# Reading a Nanobody Interface on a DUF600 Domain Protein

The target is a DUF600 domain-containing protein from Oceanospirillales; the stretch used here may be only one domain of it. The binder is a nanobody, a single antibody domain that reaches its target mainly through three loops, CDR1, CDR2 and CDR3. Every structure and every verdict on binding below is computed; nobody has measured any of it.

Target sequence: MNYSKDELMQCICESMADSLPSNWQSAYMQASISGNELDANFRYTDSETETEKPFQPDNCIAPMNAAKELQALMKAEGNTWNTVTVRITSDGKFEVFTQ

Starting binder sequence: EVQLQESGGGLVQAGGSLRLSCAASGSRFSIYAMGWYRQAPGKQREVVAVILSTGSTKYVDSVKGRFTISRDNAKNTVYLQMNSLKPEDTAVYYCNVYSLFRREPLEWGKGTLVTVSS

In silico complex, binder last:
Amino acid sequence: MNYSKDELMQCICESMADSLPSNWQSAYMQASISGNELDANFRYTDSETETEKPFQPDNCIAPMNAAKELQALMKAEGNTWNTVTVRITSDGKFEVFTQ
Amino acid sequence: EVQLQESGGGLVQAGGSLRLSCAASGSRFSIYAMGWYRQAPGKQREVVAVILSTGSTKYVDSVKGRFTISRDNAKNTVYLQMNSLKPEDTAVYYCNVYSLFRREPLEWGKGTLVTVSS
């Protein structure tokens, strides 16, 4: 399991995209990771109504585990955070925000 | 489901250049990784280059500095610019869509032949 940071972020984005309805324009996962406690929430923006709605990936464990791996990689590089937001748009752009 | 079509192959002399294109249809390919692979006669298909949706790239050592992979999500297209071509680059070149999450290719193109003469 030797994915880079970019590959882990790609993995998270793919897992969300696999579970999103066809009428989405953007989506994000916000994960809080403190010790062994993982908490994540998933939301998307409906392209027809332009409103934000919750969603649940079919396998929410995999993107949460990828976020935990990302945290470990970034900590080893000296970048420590407890909260990450991974956001994608339907045109393939993605952003990562850490706190 | 993505359908993939390569183009741009042909015959070129050693030291020359070619640009391969791979057009995707029927899918949101922009979310997934895209790659170029090649298969020489009698050999196994091997990876040449991969590009993530972020734009991050990886290359096999034998093409580093000579080949450049890029993508244009607005056109649903991935490219392979091949410079300083060598006879050992002769192969059928395939593009694919790859899922890092599933750890498997999702779709392959039909291939385009590149022949490099000495």
């Amino acid at each position: 399991m030797n994915y880079s940071k970019d590959e882990l972020m790609q993995c998270i984005c793919e897992s969300m995209a696999d579970s999103l309805p066809s009428n989405w324009q953007s989506a994000y996962m916000q994960a809080s990771i403190s010790g062994n406690e993982l908490d994540a929430n998933f939301r998307y923006t409906d392209s027809e109504t332009e409103t934000e709605k919750p969603f649940q990936p079919d396998n929410c464990i995999a993107p949460m585990n990828a976020a935990k791996e990302l945290q470990a990689l970034m900590k080893a590089e000296g970048n420590t955070w407890n909260t990450v937001t991974v956001r994608i748009t339907s045109d393939g752009k993605f952003e990562v925000f850490t706190q | 489901e993505v359908q993939l079509q390569e183009s741009g192959g042909g015959l070129v002399q050693a030291g020359g250049s070619l640009r391969l294109s791979c057009a995707a249809s029927g899918s949101r390919f922009s979310i997934y990784a895209m790659g170029w692979y090649r298969q020489a006669p009698g050999k196994q298909r091997e990876v040449v280059a991969v590009i993530l949706s972020t734009g991050s790239t990886k290359y096999v050592d034998s093409v580093k500095g000579r080949f450049t992979i890029s993508r244009d999500n607005a056109k649903n297209t991935v490219y392979l610019q091949m410079n300083s071509l060598k006879p050992e680059d002769t192969a059928v070149y395939y593009c694919n869509v790859y899922s890092l999450f599933r750890r498997e290719p999702l779709e392959w193109g039909k291939g385009t032949l590149v022949t490099v003469s000495s």

Residues are counted sequentially along each chain, not by an antibody numbering scheme.

Now look at the site. A target helix runs through Asp6, Glu7, Gln10, Glu14 and Asp18, so acidic and polar groups line it, with smaller Cys11, Cys13 and Ala17 among them. Beside it lie a loop from Leu20 to Trp24 and strand residues such as Ile88 and Phe94. The surface is mixed: negative charge, exposed backbone and greasy patches.

In the starting model, CDR1 sits near Trp24 and the helix, CDR2 covers Asp6, Glu7 and Gln10, and CDR3 reaches Tyr3, Glu14 and Asp18. This binder is the first reference. Each round changes the current reference, which is replaced only when a variant is predicted to do better.

## Round 1: p.Leu52Phe

Leu52 sits in CDR2. Does p.Leu52Phe leave the binding affinity of the binder intact?

Prediction: No, affinity drops. The reference stays as it was.

In the reference, binder Leu52 rests against target Asp6 and Glu7. With phenylalanine, the model no longer places the side chain reliably. A plausible reading is that the bulkier aromatic ring fits this spot poorly.

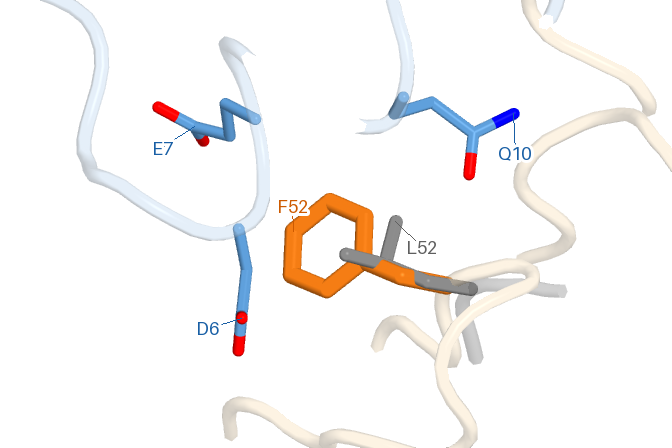
Close-up of p.Leu52Phe, with the old side chain in gray, the new one in orange and target residues Asp6, Glu7 and Gln10 in blue. These views use one predicted model apiece and draw its polar contacts as dashes; the text goes by what most predictions agree on, which may be fewer bonds.

## Round 2: p.Arg103Ile

Arg103 lies in CDR3, against target Tyr3. Could you give me your best estimate of whether p.Arg103Ile strengthens, weakens or preserves binding to the target?

Prediction: Preserves it, by this estimate. The reference is kept.

Isoleucine holds no lasting contact with the target, and the Ser99 hydrogen bond to target Glu14 disappears. Elsewhere, binder Arg28 gains target Leu20 and the backbone of Pro21. The arginine's contact with Tyr3 was probably worth little.

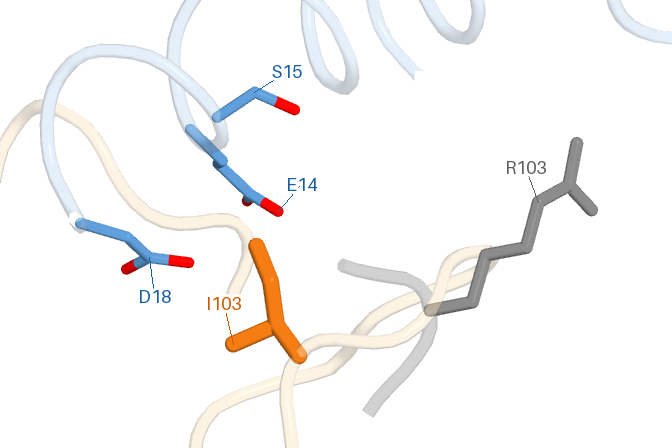
Close-up of p.Arg103Ile, the old binder laid onto the new pose, with target residues Glu14, Ser15 and Asp18.

## Round 3: p.Tyr32Lys

Tyr32, in CDR1, touches target Glu14 and hydrogen-bonds to Asp18. Is this binder improved by p.Tyr32Lys?

Prediction: It appears not; nothing changes. The reference stands.

Lysine trades those contacts for a salt bridge with target Asp18. Positive charge suits an acidic partner, but here it presumably just compensates for what the tyrosine supplied.

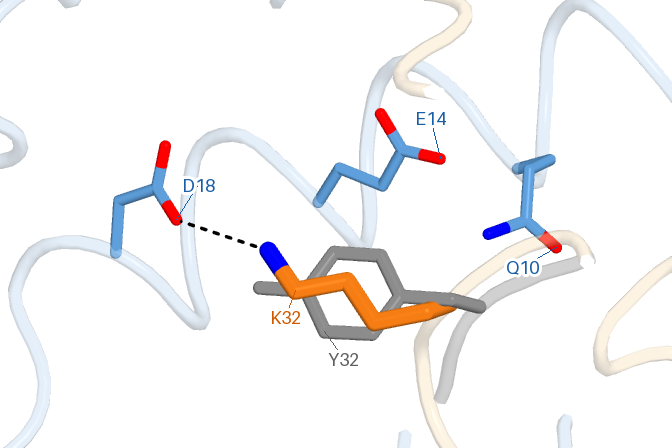
Close-up of p.Tyr32Lys, with target residues Gln10, Glu14 and Asp18.

## Round 4: p.Leu52His

Back to CDR2, and to the leucine beside target Asp6 and Glu7. Does p.Leu52His reduce binding to the target?

Prediction: Yes, it reduces it. The reference keeps its leucine.

Histidine is polar and might seem at home beside two acids, yet the model cannot settle its position. Like phenylalanine, it puts a ring where leucine had a compact aliphatic chain, which may be the shared problem.

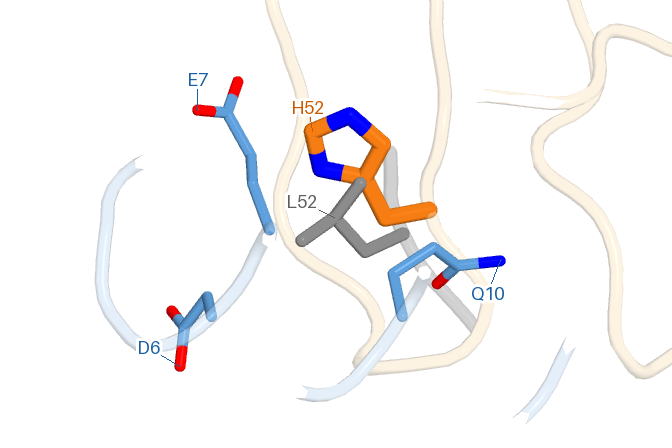
Close-up of p.Leu52His, with target residues Asp6, Glu7 and Gln10.

## Round 5: p.Leu100Ser

Leu100 sits in CDR3. Its side chain lies against target Tyr3, Glu7 and Gln10, while its backbone hydrogen-bonds to Tyr3 and Glu14. Could p.Leu100Ser boost the avidity of the binder for the target?

Prediction: No, it likely reduces binding. The reference is unchanged.

Serine keeps the backbone bond to target Glu14 and gains a hydrogen bond to Asp18, but loses the other contacts, and the binder adopts a different pose. Serine is probably too small and polar to replace leucine's hydrophobic packing.

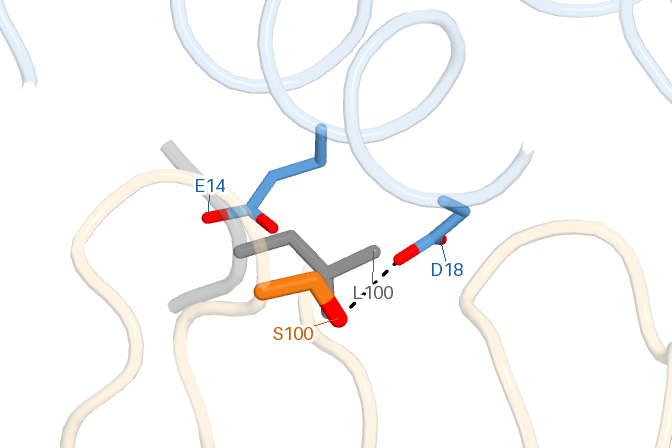
Close-up of p.Leu100Ser, the old binder laid onto the new pose, with target residues Glu14 and Asp18.

## Round 6: p.Ser56His

Ser56, in CDR2, hydrogen-bonds to target Asp6. Which direction does binding move with p.Ser56His?

Prediction: Nowhere; it stays flat. The reference is retained.

Histidine still lies against target Asp6, though without the hydrogen bond. The larger side chain's remaining contact may offset that loss.

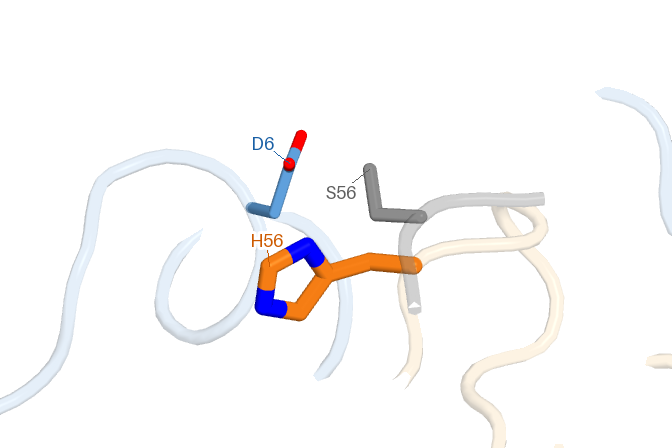
Close-up of p.Ser56His, with target residue Asp6.

## Round 7: p.Arg28Tyr

Arg28 opens CDR1 and leans on target Trp24. Does p.Arg28Tyr leave the binding affinity of the binder intact?

Prediction: Yes, affinity is intact. The reference keeps Arg28.

Tyrosine also rests on target Trp24 and adds a hydrogen bond to the backbone of Ser22, while binder Phe101 loses its packing on Glu14. An aromatic side chain with a polar group seems able to stand in for arginine here.

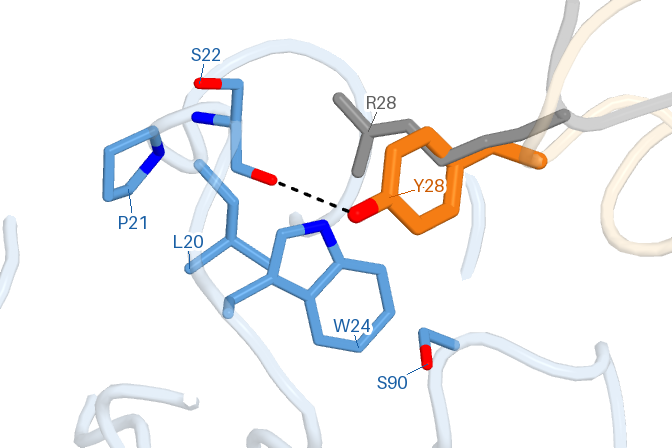
Close-up of p.Arg28Tyr, with target residues Leu20, Pro21, Ser22, Trp24 and Ser90.

## Round 8: p.Ile31Leu, p.Ser53Ala and p.Leu100Phe

Three substitutions arrive together, one in each CDR. Could you give me your best estimate of whether p.Ile31Leu, p.Ser53Ala and p.Leu100Phe strengthen, weaken or preserve binding to the target?

Prediction: Strengthens, by this estimate. All three are carried forward into a new reference.

Leu31 keeps its backbone bond to target Gln10 and now reaches Cys13 and Ile88, though it leaves Glu14. Ala53 gives up a side-chain bond to Gln10 but keeps the backbone one. Phe100 retains leucine's contacts and adds Cys11. Extra hydrophobic contact may help, but nothing here separates the three contributions.

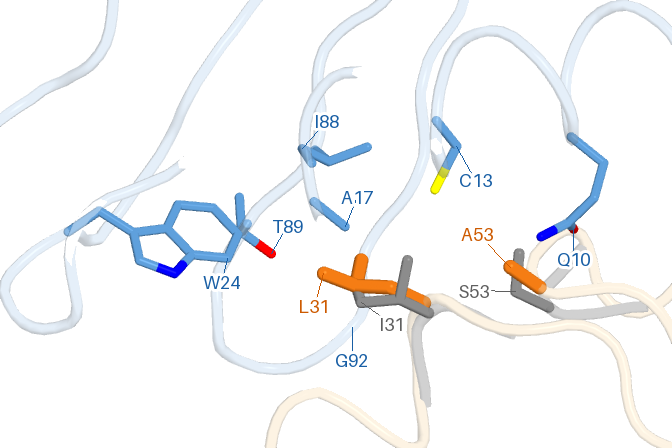
Close-up of p.Ile31Leu and p.Ser53Ala, with target residues Gln10, Cys13, Ala17, Trp24, Ile88, Thr89 and Gly92.

## Round 9: p.Arg103Glu

In the new reference, binder Arg103 both packs against and hydrogen-bonds to target Tyr3. Is this binder improved by p.Arg103Glu?

Prediction: It appears not; nothing changes. The reference stays put.

Glutamate makes only marginal contact with target Met1 and Tyr3. Even reversing the charge costs nothing in the prediction, so this position probably contributes little.

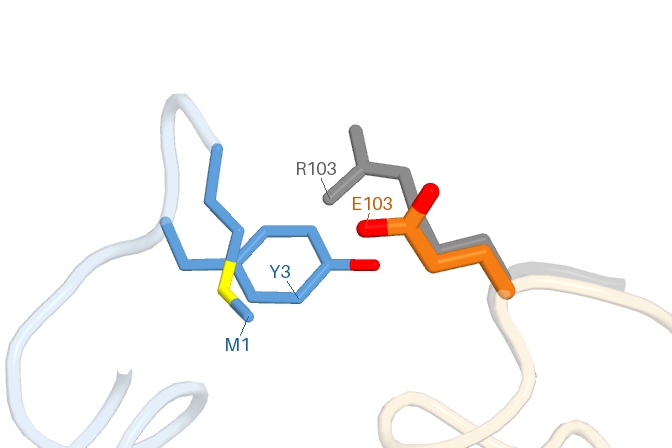
Close-up of p.Arg103Glu, with target residues Met1 and Tyr3.

## Round 10: p.Arg28Lys

Arg28 now hydrogen-bonds to the target backbone at Ala17, Leu20 and Pro21. Does p.Arg28Lys reduce binding to the target?

Prediction: No, it increases it, and by a large margin. Lys28 joins the reference.

Lysine keeps the positive charge and the backbone bonds at target Ala17 and Leu20, and touches Trp24. Nearby, Ser27 and Ser30 gain contacts with the target, while Tyr32 and Arg102 lose theirs with Asp18. The slimmer lysine may let CDR1 settle more closely, but these mixed changes don't fully explain so large a gain.

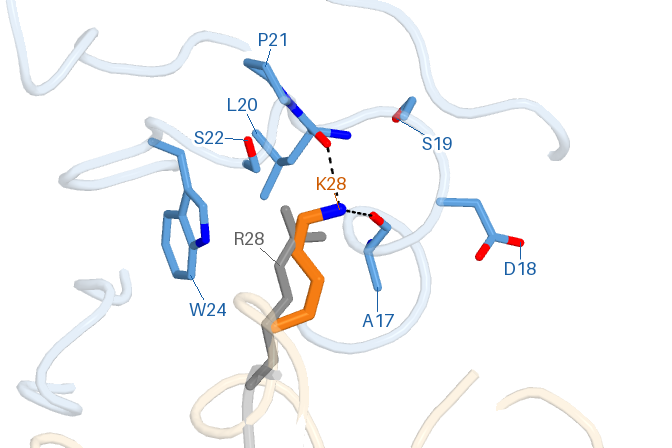
Close-up of p.Arg28Lys, with target residues Ala17, Asp18, Ser19, Leu20, Pro21, Ser22 and Trp24.

## Round 11: p.Thr54Tyr

Thr54, in CDR2, rests against target Phe94. Could p.Thr54Tyr boost the avidity of the binder for the target?

Prediction: No, it likely reduces binding, and severely. The reference keeps its threonine.

Tyrosine keeps target Phe94 and adds packing and hydrogen bonds at Asp6. Meanwhile, Ser27 and Ser30 lose their bonds to the target backbone. The bulk of tyrosine may disturb the fit, but the contacts alone don't account for the size of the drop.

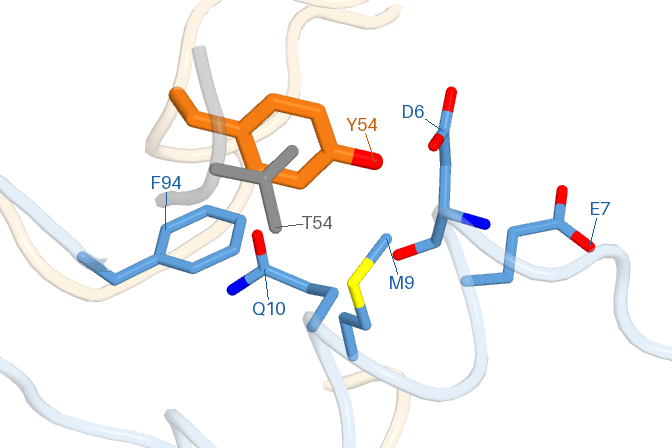
Close-up of p.Thr54Tyr, with target residues Asp6, Glu7, Met9, Gln10 and Phe94.

## Round 12: p.Lys28Met

Return to Lys28, bonded to the target backbone at Ala17 and Leu20. Which direction does binding move with p.Lys28Met?

Prediction: Downward, and a long way. Lys28 stays in the reference.

Methionine still touches target Trp24, but the backbone bonds vanish, along with those of neighboring Ser27 and Ser30. Methionine has similar length but no charge or hydrogen-bonding group at its tip, which is the likely reason.

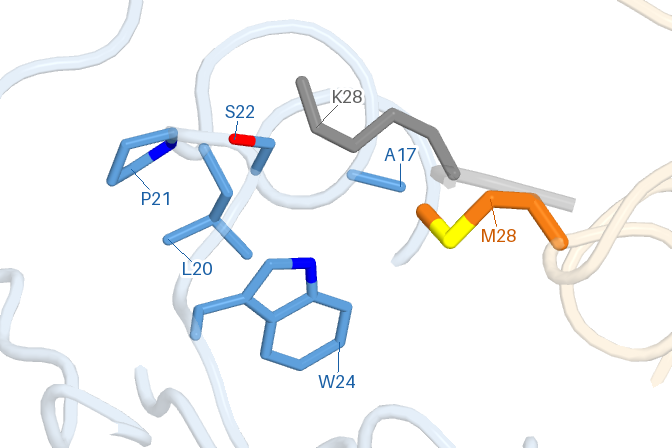
Close-up of p.Lys28Met, with target residues Ala17, Leu20, Pro21, Ser22 and Trp24.

## Round 13: p.Ser30Asn, p.Ser99Met and p.Arg102Ser

One substitution falls in CDR1 and two in CDR3. Do p.Ser30Asn, p.Ser99Met and p.Arg102Ser leave the binding affinity of the binder intact?

Prediction: No, affinity drops, and steeply. None of the three is adopted.

Asn30 keeps a hydrogen bond to the target backbone at Ser90 but loses the one at Thr89. Met99 gives up Ser99's hydrogen bond to target Glu14. Ser102 makes no lasting contact, though Arg102 was only grazing Asp18. Lost polar contacts may matter, but the blame cannot be divided.

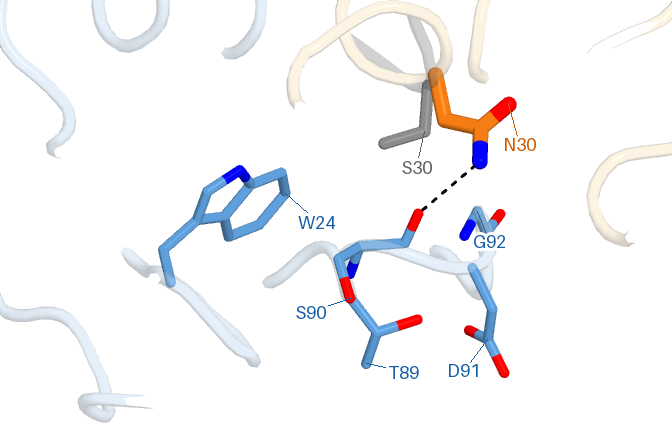
Close-up of p.Ser30Asn, with target residues Trp24, Thr89, Ser90, Asp91 and Gly92.

## Round 14: p.Ser27Pro

Ser27 touches target Ser22, and its backbone hydrogen-bonds to Trp24. Could you give me your best estimate of whether p.Ser27Pro strengthens, weakens or preserves binding to the target?

Prediction: Weakens, by this estimate, and heavily. The reference retains Ser27.

Proline loses both contacts, and Lys28 lets go of target Trp24. Proline's rigid ring limits the backbone's shape and hydrogen bonding, a likely handicap here.

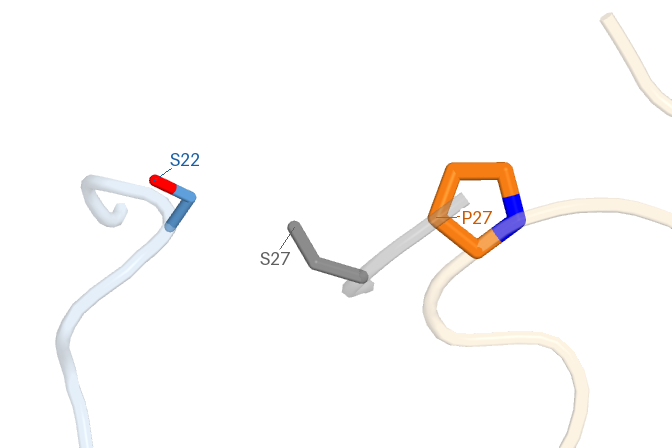
Close-up of p.Ser27Pro, with target residue Ser22.

## Round 15: p.Ala33Tyr, p.Ser56His and p.Phe100Gln

This round touches all three loops. Is this binder improved by p.Ala33Tyr, p.Ser56His and p.Phe100Gln?

Prediction: It appears not; binding worsens, by a large amount. The reference is untouched.

Before the change, Ala33 meets target Gln10, Ser56 bonds to Asp6, and Phe100 packs on Tyr3, Glu7 and Gln10. Afterward, none of the new side chains can be placed with confidence. Added bulk at 33 or lost hydrophobic surface at 100 could each contribute; the combination doesn't say which.

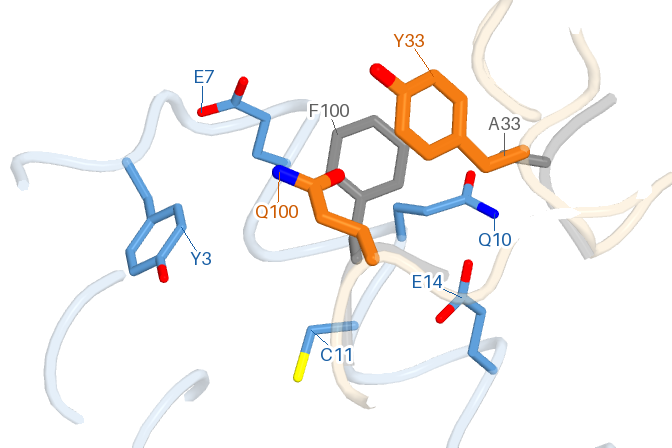
Close-up of p.Phe100Gln and p.Ala33Tyr, with target residues Tyr3, Glu7, Gln10, Cys11 and Glu14.

## Round 16: p.Phe101Arg

Phe101, in CDR3, packs on target Cys11, Ser15, Asn59 and Ala62. Does p.Phe101Arg reduce binding to the target?

Prediction: No, it increases it. Arg101 enters the reference.

The backbone bond to target Glu14 survives. Arginine gives up some packing but gains a hydrogen bond to Ser15 and a salt bridge with Asp18. A polar side chain probably suits these surroundings better than phenylalanine.

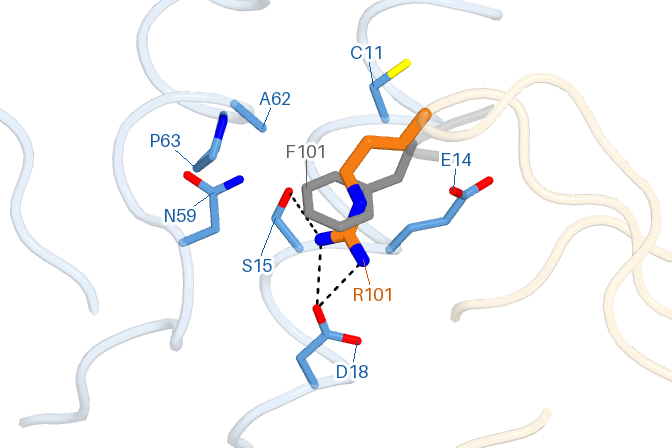
Close-up of p.Phe101Arg, with target residues Cys11, Glu14, Ser15, Asp18, Asn59, Ala62 and Pro63.

## Round 17: p.Arg101Ser

Is it arginine's charge that matters here? Could p.Arg101Ser boost the avidity of the binder for the target?

Prediction: No, binding likely stays level. The reference keeps Arg101.

Serine loses the salt bridge to target Asp18 and the bond to Ser15, but it hydrogen-bonds to Glu14 and keeps the backbone bond there. Polarity, more than charge, may be what this position needs.

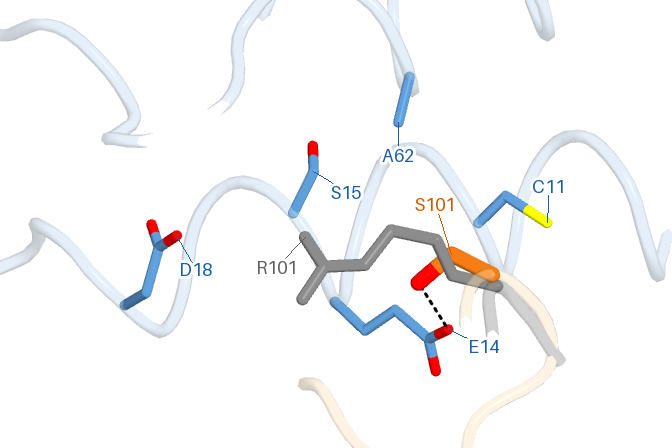
Close-up of p.Arg101Ser, with target residues Cys11, Glu14, Ser15, Asp18 and Ala62.

## The best design and what this target wants

The best design overall is the reference that came out of round 16. It carries p.Arg28Lys, p.Ile31Leu, p.Ser53Ala, p.Leu100Phe and p.Phe101Arg, and is predicted to bind far better than the starting binder, through an interface modelled with confidence.

Final binder sequence: EVQLQESGGGLVQAGGSLRLSCAASGSKFSLYAMGWYRQAPGKQREVVAVILATGSTKYVDSVKGRFTISRDNAKNTVYLQMNSLKPEDTAVYYCNVYSFRRREPLEWGKGTLVTVSS

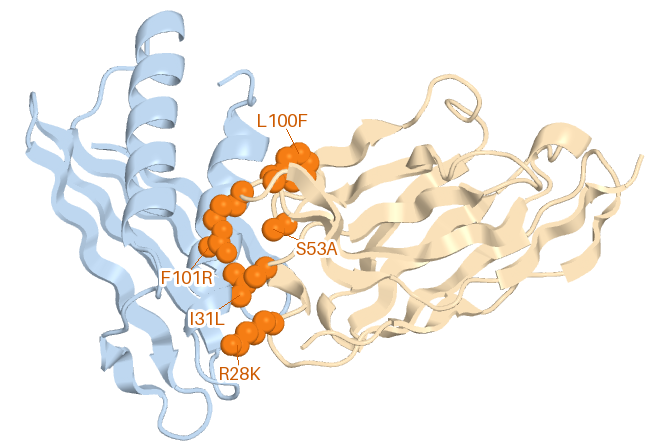
The whole final complex, with the target in pale blue, the binder in pale orange and the side chains that differ from the start as orange spheres.

What do the predictions favor? At the start of CDR1, they favor lysine at 28, where it can bond to the target's exposed backbone; arginine and tyrosine served about equally in the starting binder, while methionine did badly in the later one. Ser27 is best left alone, and proline avoided there. Leu31 offers hydrophobic contact near target Ala17, Trp24 and Ile88, though its benefit was seen only alongside two other changes.

In CDR2, the predictions favor a compact aliphatic leucine at 52 over either ring tried, and a small threonine at 54 over tyrosine. Lys58, never varied, pairs with target Glu7 in the final model.

In CDR3, position 100 appears to want a hydrophobic side chain: serine alone was worse, while the evidence for phenylalanine and against glutamine comes from combinations. Position 101 favors a polar side chain, arginine or serine, near target Glu14 and Asp18. Position 103 tolerates almost anything, so it offers little leverage.

The broader lesson is to match the mixed surface piece by piece, and not to count contacts as proof: Tyr54 gained several and was still predicted to bind far worse.